# Design review: a minibinder against a Staphylococcus aureus cytosolic protein

The target was a cytosolic protein from Staphylococcus aureus, or possibly one domain of it.

Target sequence: MQIIISFFSDVVNRFNYSHGLSLKERENLAYTLFTLEEHTTYLSELSLGDVFTVTLYIYDYDYKRLHLFLTLTKEDGTLASTNEVMMMGINQHTRRSDAFPESFSTQIAHYYKNQPTITWPEQLGHKIAIPHKGALK

Starting binder sequence: QSLYSQPSVRFRLSPGTDEERLRAMEEEYNEKMRFFDAAAEEGGDGDFDFREMKRRFQQRFRQMLEAFFALNQ

Predicted structure:
Amino acid sequence: MQIIISFFSDVVNRFNYSHGLSLKERENLAYTLFTLEEHTTYLSELSLGDVFTVTLYIYDYDYKRLHLFLTLTKEDGTLASTNEVMMMGINQHTRRSDAFPESFSTQIAHYYKNQPTITWPEQLGHKIAIPHKGALK
Amino acid sequence: QSLYSQPSVRFRLSPGTDEERLRAMEEEYNEKMRFFDAAAEEGGDGDFDFREMKRRFQQRFRQMLEAFFALNQ
Repeated sequence: MQIIISFFSDVVNRFNYSHGLSLKERENLAYTLFTLEEHTTYLSELSLGDVFTVTLYIYDYDYKRLHLFLTLTKEDGTLASTNEVMMMGINQHTRRSDAFPESFSTQIAHYYKNQPTITWPEQLGHKIAIPHKGALK
Repeated sequence: QSLYSQPSVRFRLSPGTDEERLRAMEEEYNEKMRFFDAAAEEGGDGDFDFREMKRRFQQRFRQMLEAFFALNQ
């Protein structure tokens, strides 16, 4: 289960690198992204030799925040895990949150507009809780 | 829908070290450590607790490394 997080991180990093925030671009812009919150669900196990696909969706974004939802799906279509991430852009000189660089902002808007529309799985925005049946008495 | 607009990455869970992924993880780690170390020197305040964020980031990185090496058993 812990190895799954590394695959989610890899895909998030690839997304940011390919949309205008490679490590070199972050240095040149004095800008970076970091994760404020993340939530991972584990629904089905992976075994050695399993083939799986990680897919990244933008759930929402604004001028400095990026709300991502990722799915990990086995070859047979089983949803094995999800990763929900809130990211914030930071100006490295001021160490305060700051608007996305224009290139990154333009590219994530394009990605959001062109991504497939899906029915969001129940794991999106899931609040960790014990369901209490007795509360309705 | 454009193929370029949706990164879907196919993986296989295999034993052995994926050197490319490991290198990429280390490069991201180093970029963040340079940021966190500079922020911690200033006694960072404002919107974020960078010292705590650094500790959590380092812990997660160590967990990912342990998982990588466990797959080589």

All structures and changes in binding described here came from computation, and none was measured.

## Round 1: Arg60 to Tyr

Mutating Arg60 to Tyr, in the binder's second helix, was predicted to destabilize the complex. The arginine had formed a salt bridge with target Glu38. Tyrosine still lay against that glutamate but had no charge to pair with it, which probably made it a poorer partner. The starting design remained the current lead.

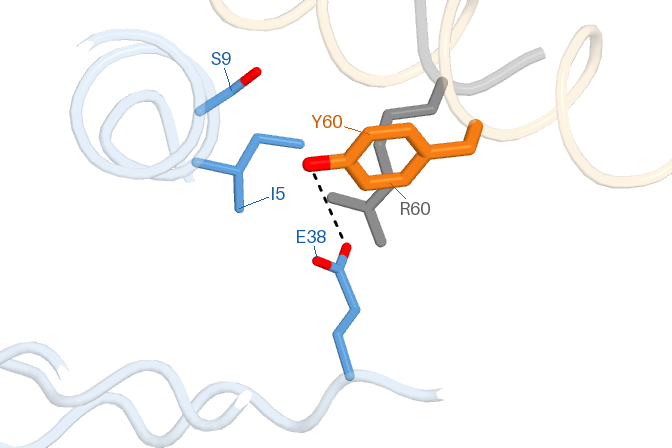
Binder Arg60 (gray) to Tyr (orange), with target Ile5, Ser9 and Glu38 in blue. In every panel, a dashed line is a polar contact in that particular model; the discussion ignores those that don't recur across predictions.

## Round 2: Phe50 to Tyr

Phe50 to Tyr, also in the second helix, was predicted to boost binding. Phenylalanine had rested against Arg95 in a target loop, and tyrosine kept that contact while adding a hydrogen bond to the Arg95 backbone. Nearby, binder Asp47 gained a backbone hydrogen bond with target Arg95, along with packing and a salt bridge to Arg96, although binder Phe48 lost touch with target Ser97. The hydroxyl may have helped settle this part of the binder against the loop. The Tyr50 design became the current lead.

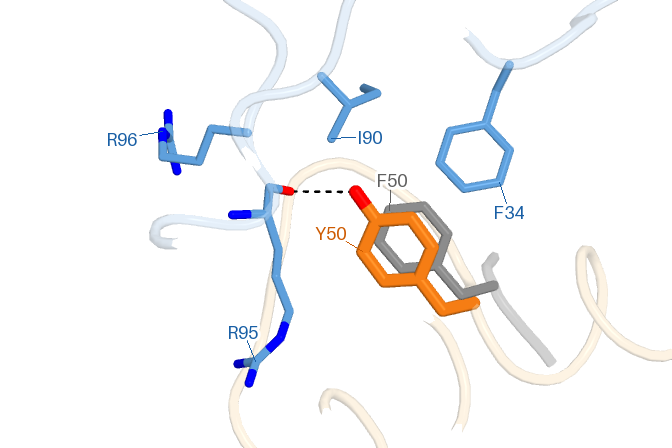
Binder Phe50 to Tyr, beside target Phe34, Ile90, Arg95 and Arg96.

## Round 3: Phe11 to Tyr

In the binder's strand, Phe11 to Tyr was predicted to diminish binding. Phe11 sat among target Phe7, Val11, Phe52 and Val54, its backbone paired with that of Phe52. Tyrosine preserved these contacts and added a hydrogen bond to target Asp10, but binder Met64 and Phe68 lost contact with target Ser6 and Ile3, respectively. Fitting a hydroxyl into this largely hydrophobic site may have cost more than the new bond returned. Phe11 was kept.

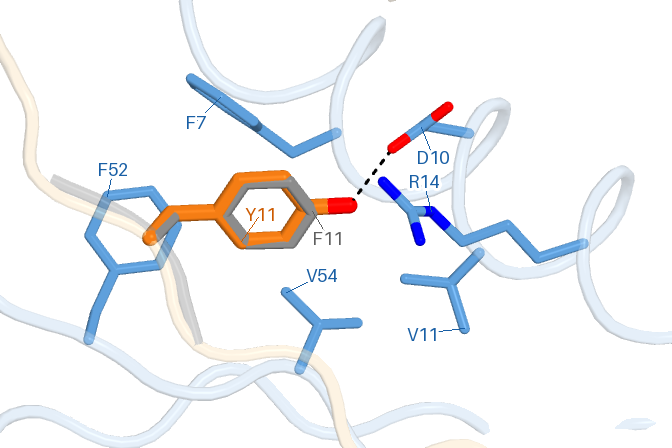
Binder Phe11 to Tyr, among target Phe7, Asp10, Val11, Phe52 and Val54.

## Round 4: Arg21 to Val

The prediction for Arg21 to Val, in the binder's first helix, was a less stable complex. Arginine had lain along target Phe7 and Asp10 and hydrogen-bonded to Ser6. Valine touched the same residues but could not supply the hydrogen bond, and binder Leu13 and Leu71 both came away from target Ile3. A long side chain with a polar tip seemed better suited to this mixed surface, and Arg21 stayed.

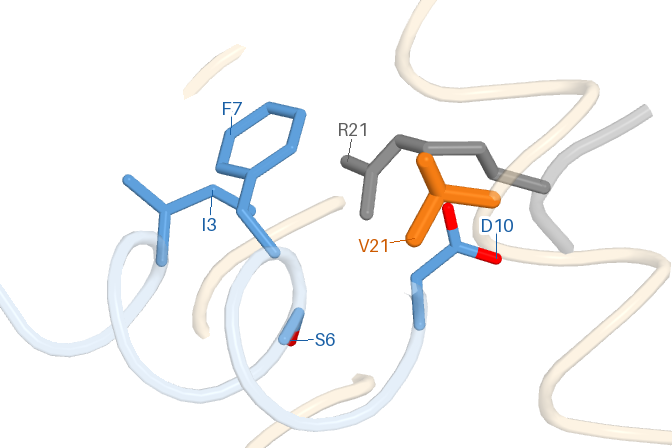
Binder Arg21 to Val, with target Ile3, Ser6, Phe7 and Asp10.

## Round 5: Lys32 to Asn

Lys32 to Asn, in the first helix, was predicted to destabilize the complex severely. Although close to the like charge of target Arg26, the lysine had hydrogen-bonded to target Thr32 and the Leu33 backbone while leaning on Phe34. The asparagine variant could not be placed reliably on the target, so its contacts were unknown. Insufficient reach was a plausible but unconfirmed cause, and the mutation was dropped.

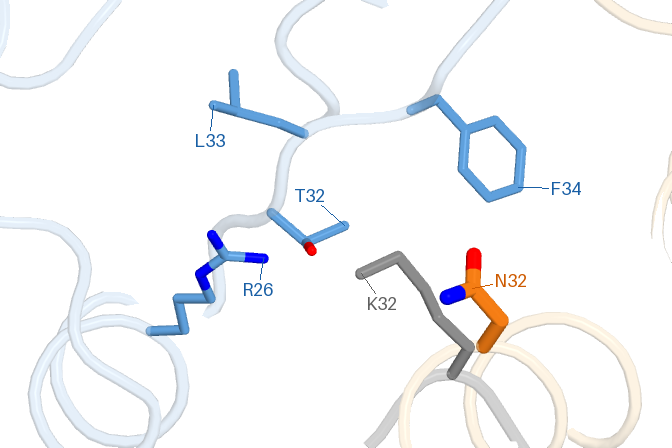
Binder Lys32 to Asn, with target Arg26, Thr32, Leu33 and Phe34.

## Round 6: Leu71 to Tyr

Near the end of the binder's second helix, Leu71 to Tyr was predicted to diminish binding. Both side chains packed against target Ile3, and nothing else was gained or lost, so the contacts did not explain the result. The current lead retained Leu71.

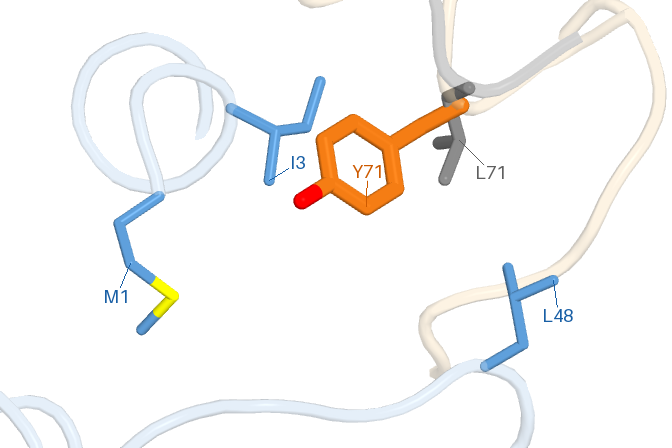
Binder Leu71 to Tyr, near target Met1, Ile3 and Leu48.

## Round 7: Phe35 to Arg

Predicted binding diminished sharply with Phe35 to Arg, in the first helix. The phenyl ring had nestled among target Phe34, Ile90, Gln92 and Arg95. No trustworthy arrangement of the complex emerged for the arginine variant, which left any explanation tentative. The mutation removed an aromatic surface and could have brought a positive charge close to target Arg95. It was not carried forward.

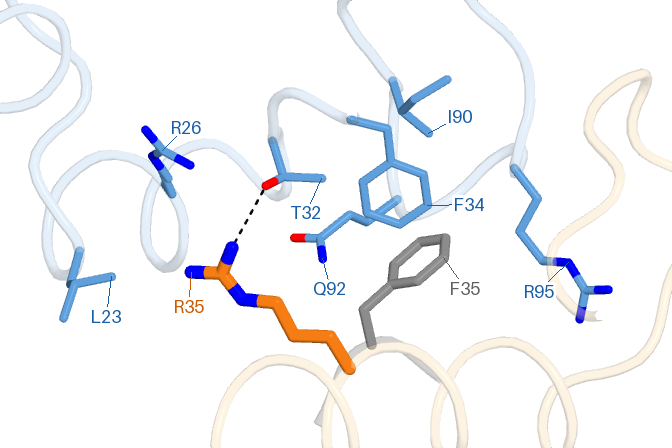
Binder Phe35 to Arg, with target residues including Phe34, Ile90, Gln92 and Arg95.

## Round 8: Phe35 to Val

At the same position, Phe35 to Val was predicted to destabilize the complex. Valine maintained contact with target Phe34 and Gln92 but fell short of Ile90 and Arg95. New packing of binder Phe48 against target Ser97, and of binder Tyr50 against target Phe34, apparently did not compensate. The site seemed to need the reach of the ring as well as its hydrophobicity, and Phe35 remained.

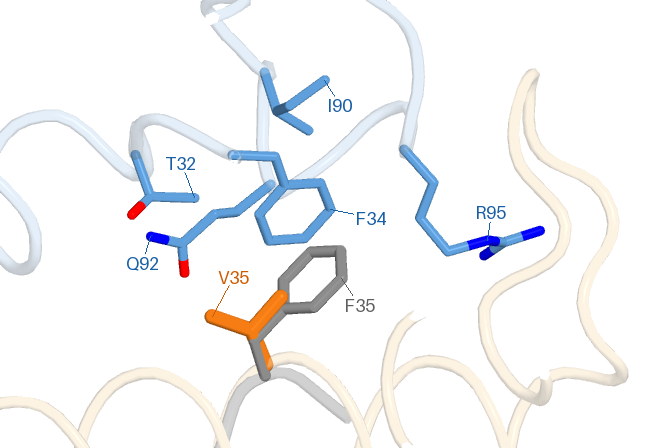
Binder Phe35 to Val, beside target Thr32, Phe34, Ile90, Gln92 and Arg95.

## Round 9: Glu31 to Asp

Glu31 to Asp, in the first helix, left predicted binding essentially unchanged. The shorter acid kept the packing against target Leu23 and the salt bridge to Arg26. Both it and binder Lys32 lost their hydrogen bonds to target Thr32, while binder Arg21 traded packing on target Asp10 for a salt bridge. The bonds to Thr32 were perhaps dispensable, or else offset by that gain. The current lead kept Glu31.

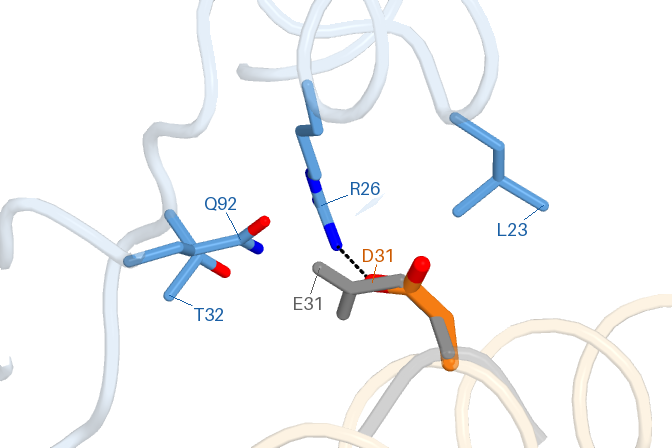
Binder Glu31 to Asp, with target Leu23, Arg26, Thr32 and Gln92.

## Round 10: Lys32 to Leu

Changing Lys32 to Leu was predicted to diminish binding greatly. Leucine removed the positive charge near target Arg26 but made no persistent contact of its own, giving up the hydrogen bonds to target Thr32 and Leu33 and the packing against Phe34. Any relief from repulsion appeared small beside the loss of these interactions. Lysine was retained.

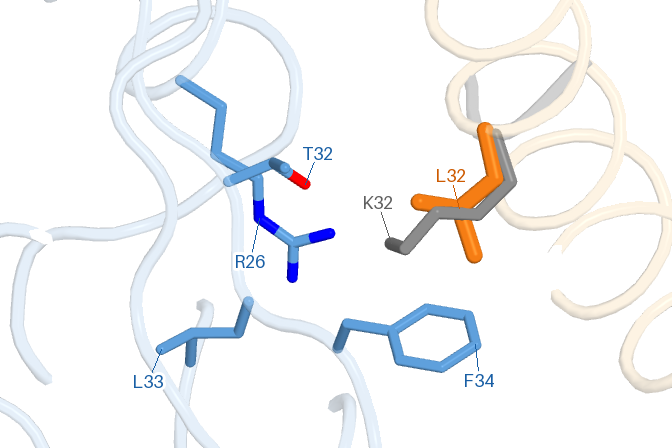
Binder Lys32 to Leu, shown with target Arg26, Thr32, Leu33 and Phe34.

## Round 11: Phe11 to Trp

Phe11 to Trp was predicted to destabilize the complex. Tryptophan met the same hydrophobic target residues as phenylalanine and preserved the backbone pairing with Phe52. Farther away, binder Arg60 lost a hydrogen bond to target Ser9, and binder Phe68 separated from target Ile3. As with tyrosine, a larger ring here may have shifted the way the second helix sat. The current lead was unchanged.

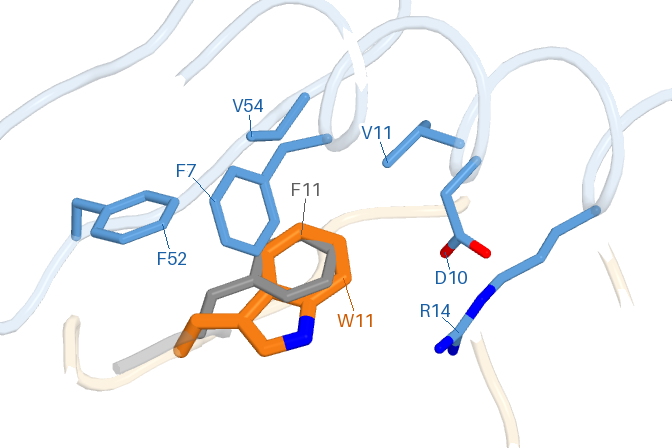
Binder Phe11 to Trp, among target Phe7, Val11, Arg14, Phe52 and Val54.

## Round 12: Phe35 to Tyr

For Phe35 to Tyr, the prediction was a strongly destabilized complex. Tyrosine still touched target Phe34 and Gln92 but no longer Ile90 or Arg95, and the backbone hydrogen bond between binder Asp47 and target Arg95 disappeared. The hydroxyl found no hydrogen-bonding partner on the target, unlike that of binder Tyr50, and may have kept the ring from seating properly. Phenylalanine stayed in place.

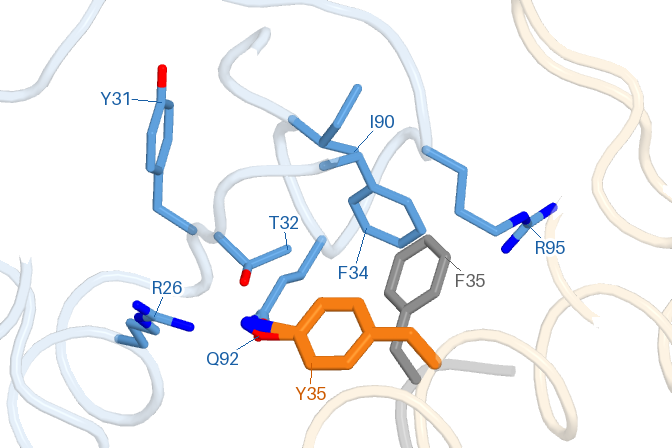
Binder Phe35 to Tyr, with target residues including Thr32, Phe34, Ile90, Gln92 and Arg95.

## Round 13: Glu27 to His

In the first helix, Glu27 to His was predicted to diminish binding markedly. Glutamate had only grazed target Leu23, whereas histidine packed against it. Binder Tyr4 and Glu28 also gained packing, but binder Asp47 and Arg60 lost hydrogen bonds to target Arg95 and Ser9, and binder Met64 left target Ser6. The local contacts did not account for so large an effect, though the scattered losses suggested a shift of the whole binder. The mutation was discarded.

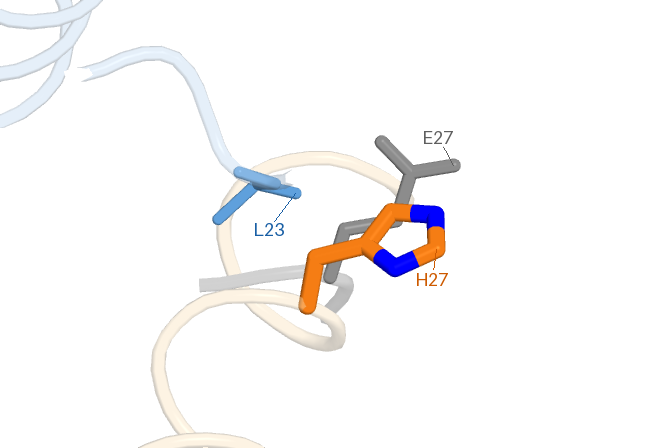
Binder Glu27 to His, next to target Leu23.

## Round 14: Lys32 to Ala

Lys32 to Ala was predicted to destabilize the complex substantially. Alanine still touched target Phe34, but its methyl group could not hydrogen-bond to Thr32 or the Leu33 backbone. A new bond between binder Glu31 and target Gln92 did not rescue it. Together with the asparagine and leucine results, this suggested that the position needed both length and a hydrogen-bond donor at the tip. Lys32 was kept.

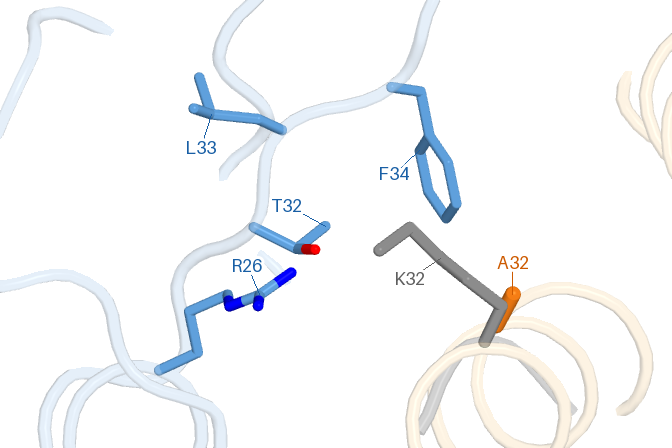
Binder Lys32 to Ala, near target Arg26, Thr32, Leu33 and Phe34.

## Round 15: Phe57 to Tyr

In the second helix, Phe57 to Tyr was predicted to stabilize the complex. Phenylalanine had made no lasting contact with the target. Tyrosine packed against target Phe34 and hydrogen-bonded to the backbone of Thr35, while binder Glu28 gained packing against target Tyr17. The hydroxyl probably bridged the gap to an available backbone group on the target strand. This design, carrying Tyr50 and Tyr57, became the current lead.

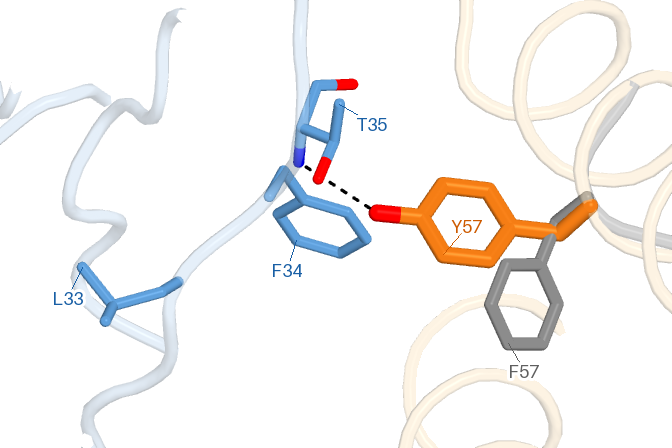
Binder Phe57 to Tyr, beside target Leu33, Phe34 and Thr35.

## Round 16: Phe48 to Thr

Phe48 to Thr, in the loop between the binder's helices, was predicted to diminish binding steeply. The ring had covered a hydrophobic patch formed by target Leu36, Met88 and Ile90, whereas threonine did not consistently reach the target. Neighboring binder Asp47 also lost its backbone bond to target Arg95 and its packing and salt bridge with Arg96. Phe48 therefore seemed to anchor the loop, and it was retained.

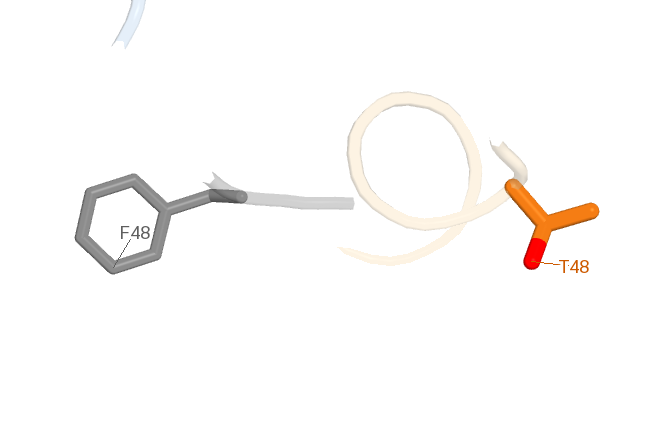
Binder Phe48 to Thr, with the old binder superimposed on the new pose and no target residue near enough to draw.

## Round 17: Asp47 to Glu

In the same loop, Asp47 to Glu was predicted to leave the complex about as stable as before. Glutamate preserved the hydrogen bonds to target Ser97 and the packing against Arg96, but lost the Arg96 salt bridge and the backbone bond to Arg95. Gains may have balanced the losses, since both it and binder Phe48 now packed against target Ser97, and binder Arg21 formed a salt bridge with target Asp10. Asp47 stayed in the current lead.

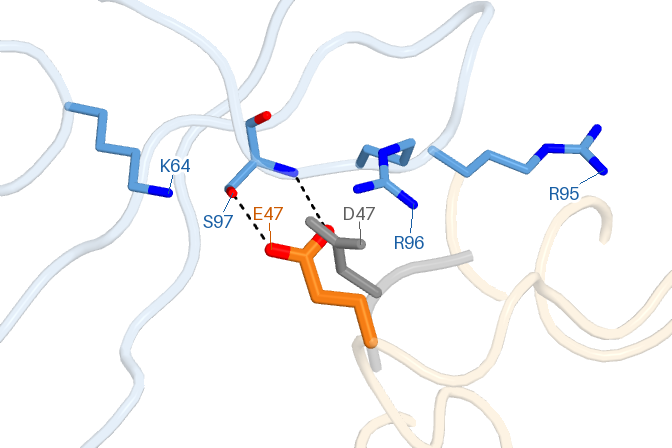
Binder Asp47 to Glu, with target Lys64, Arg95, Arg96 and Ser97.

## Round 18: Ala67 to Gln

With Ala67 to Gln, in the second helix, binding was predicted to diminish. Alanine had fitted against target Gln2 and Ile3, and glutamine added packing against Ile5 and a hydrogen bond to its backbone. However, binder Phe68 lost contact with target Ile3, and binder Glu28 lost its hydrogen bond and packing with target Tyr17. The larger side chain may have won its local contacts at the expense of the wider fit. Alanine was kept.

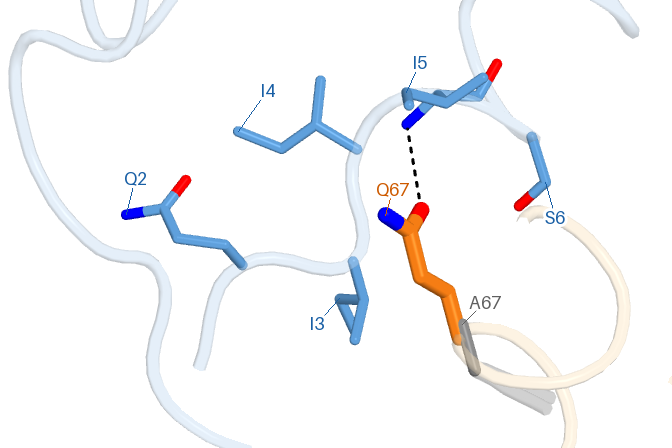
Binder Ala67 to Gln, alongside target Gln2, Ile3, Ile4, Ile5 and Ser6.

## Round 19: Tyr4 to Leu

Tyr4 to Leu, in the binder's N-terminal loop, made no appreciable difference to predicted binding. Tyrosine had rested on target His110, while leucine had no regular partner on the target, which implied that this peripheral contact contributed little. The mutation was not adopted.

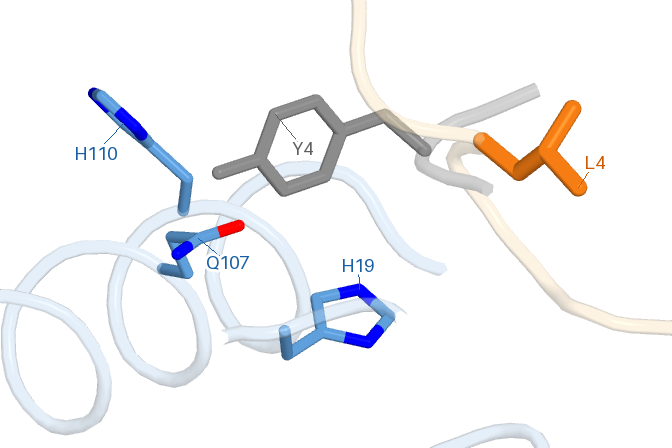
Binder Tyr4 to Leu, with target His19, Gln107 and His110.

## The final design

The best design was the one from round 15. It differed from the start by Phe50 to Tyr and Phe57 to Tyr, was predicted to form a more stable complex, and had a confidently modelled interface.

Final binder sequence: QSLYSQPSVRFRLSPGTDEERLRAMEEEYNEKMRFFDAAAEEGGDGDFDYREMKRRYQQRFRQMLEAFFALNQ

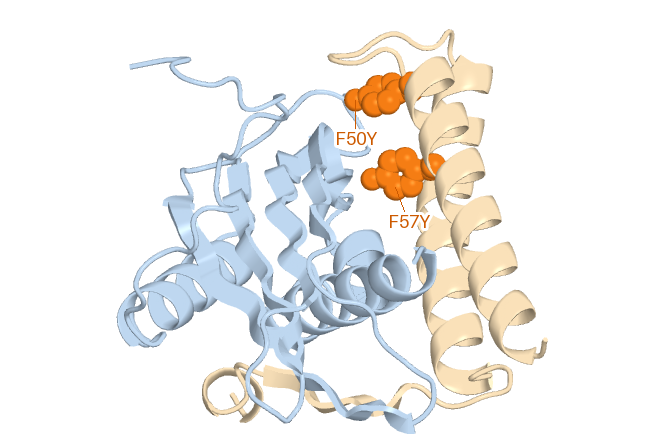
The whole final complex, with the target in pale blue, the binder in pale orange, and binder Tyr50 and Tyr57 as orange spheres.

## What this target wants from a binder

The predictions favored a binder whose strand and flanking residues paired with the target backbone from Gly49 to Leu56, with phenylalanines filling the hydrophobic sites. Binder Phe11 sat among target Phe7, Val11, Phe52 and Val54, binder Phe35 lay against target Phe34 and Ile90, and binder Phe48 covered target Leu36, Met88 and Ile90. Every replacement tried at these positions diminished predicted binding.

Around those sites, the predictions favored long polar side chains. Binder Lys32, which reached target Thr32 and the Leu33 backbone, tolerated none of its substitutes despite the like charge nearby. Arginine was preferred at binder position 21, facing target Ser6 and Asp10, and at position 60, facing target Glu38. Either acid served at binder positions 31 and 47, and position 4 accepted leucine. Tyrosine was favored at positions 50 and 57, where it hydrogen-bonded to the target backbone at Arg95 and Thr35.

The predictions argued against adding the same hydroxyl at binder positions 11 and 35, shrinking Phe35 or Phe48, and enlarging Phe11 or Ala67. They also disfavored tyrosine at position 71 and, strongly, histidine in place of Glu27, for reasons that remained unclear. Overall, they favored new hydrogen bonds to the target backbone when the surrounding interface stayed largely intact.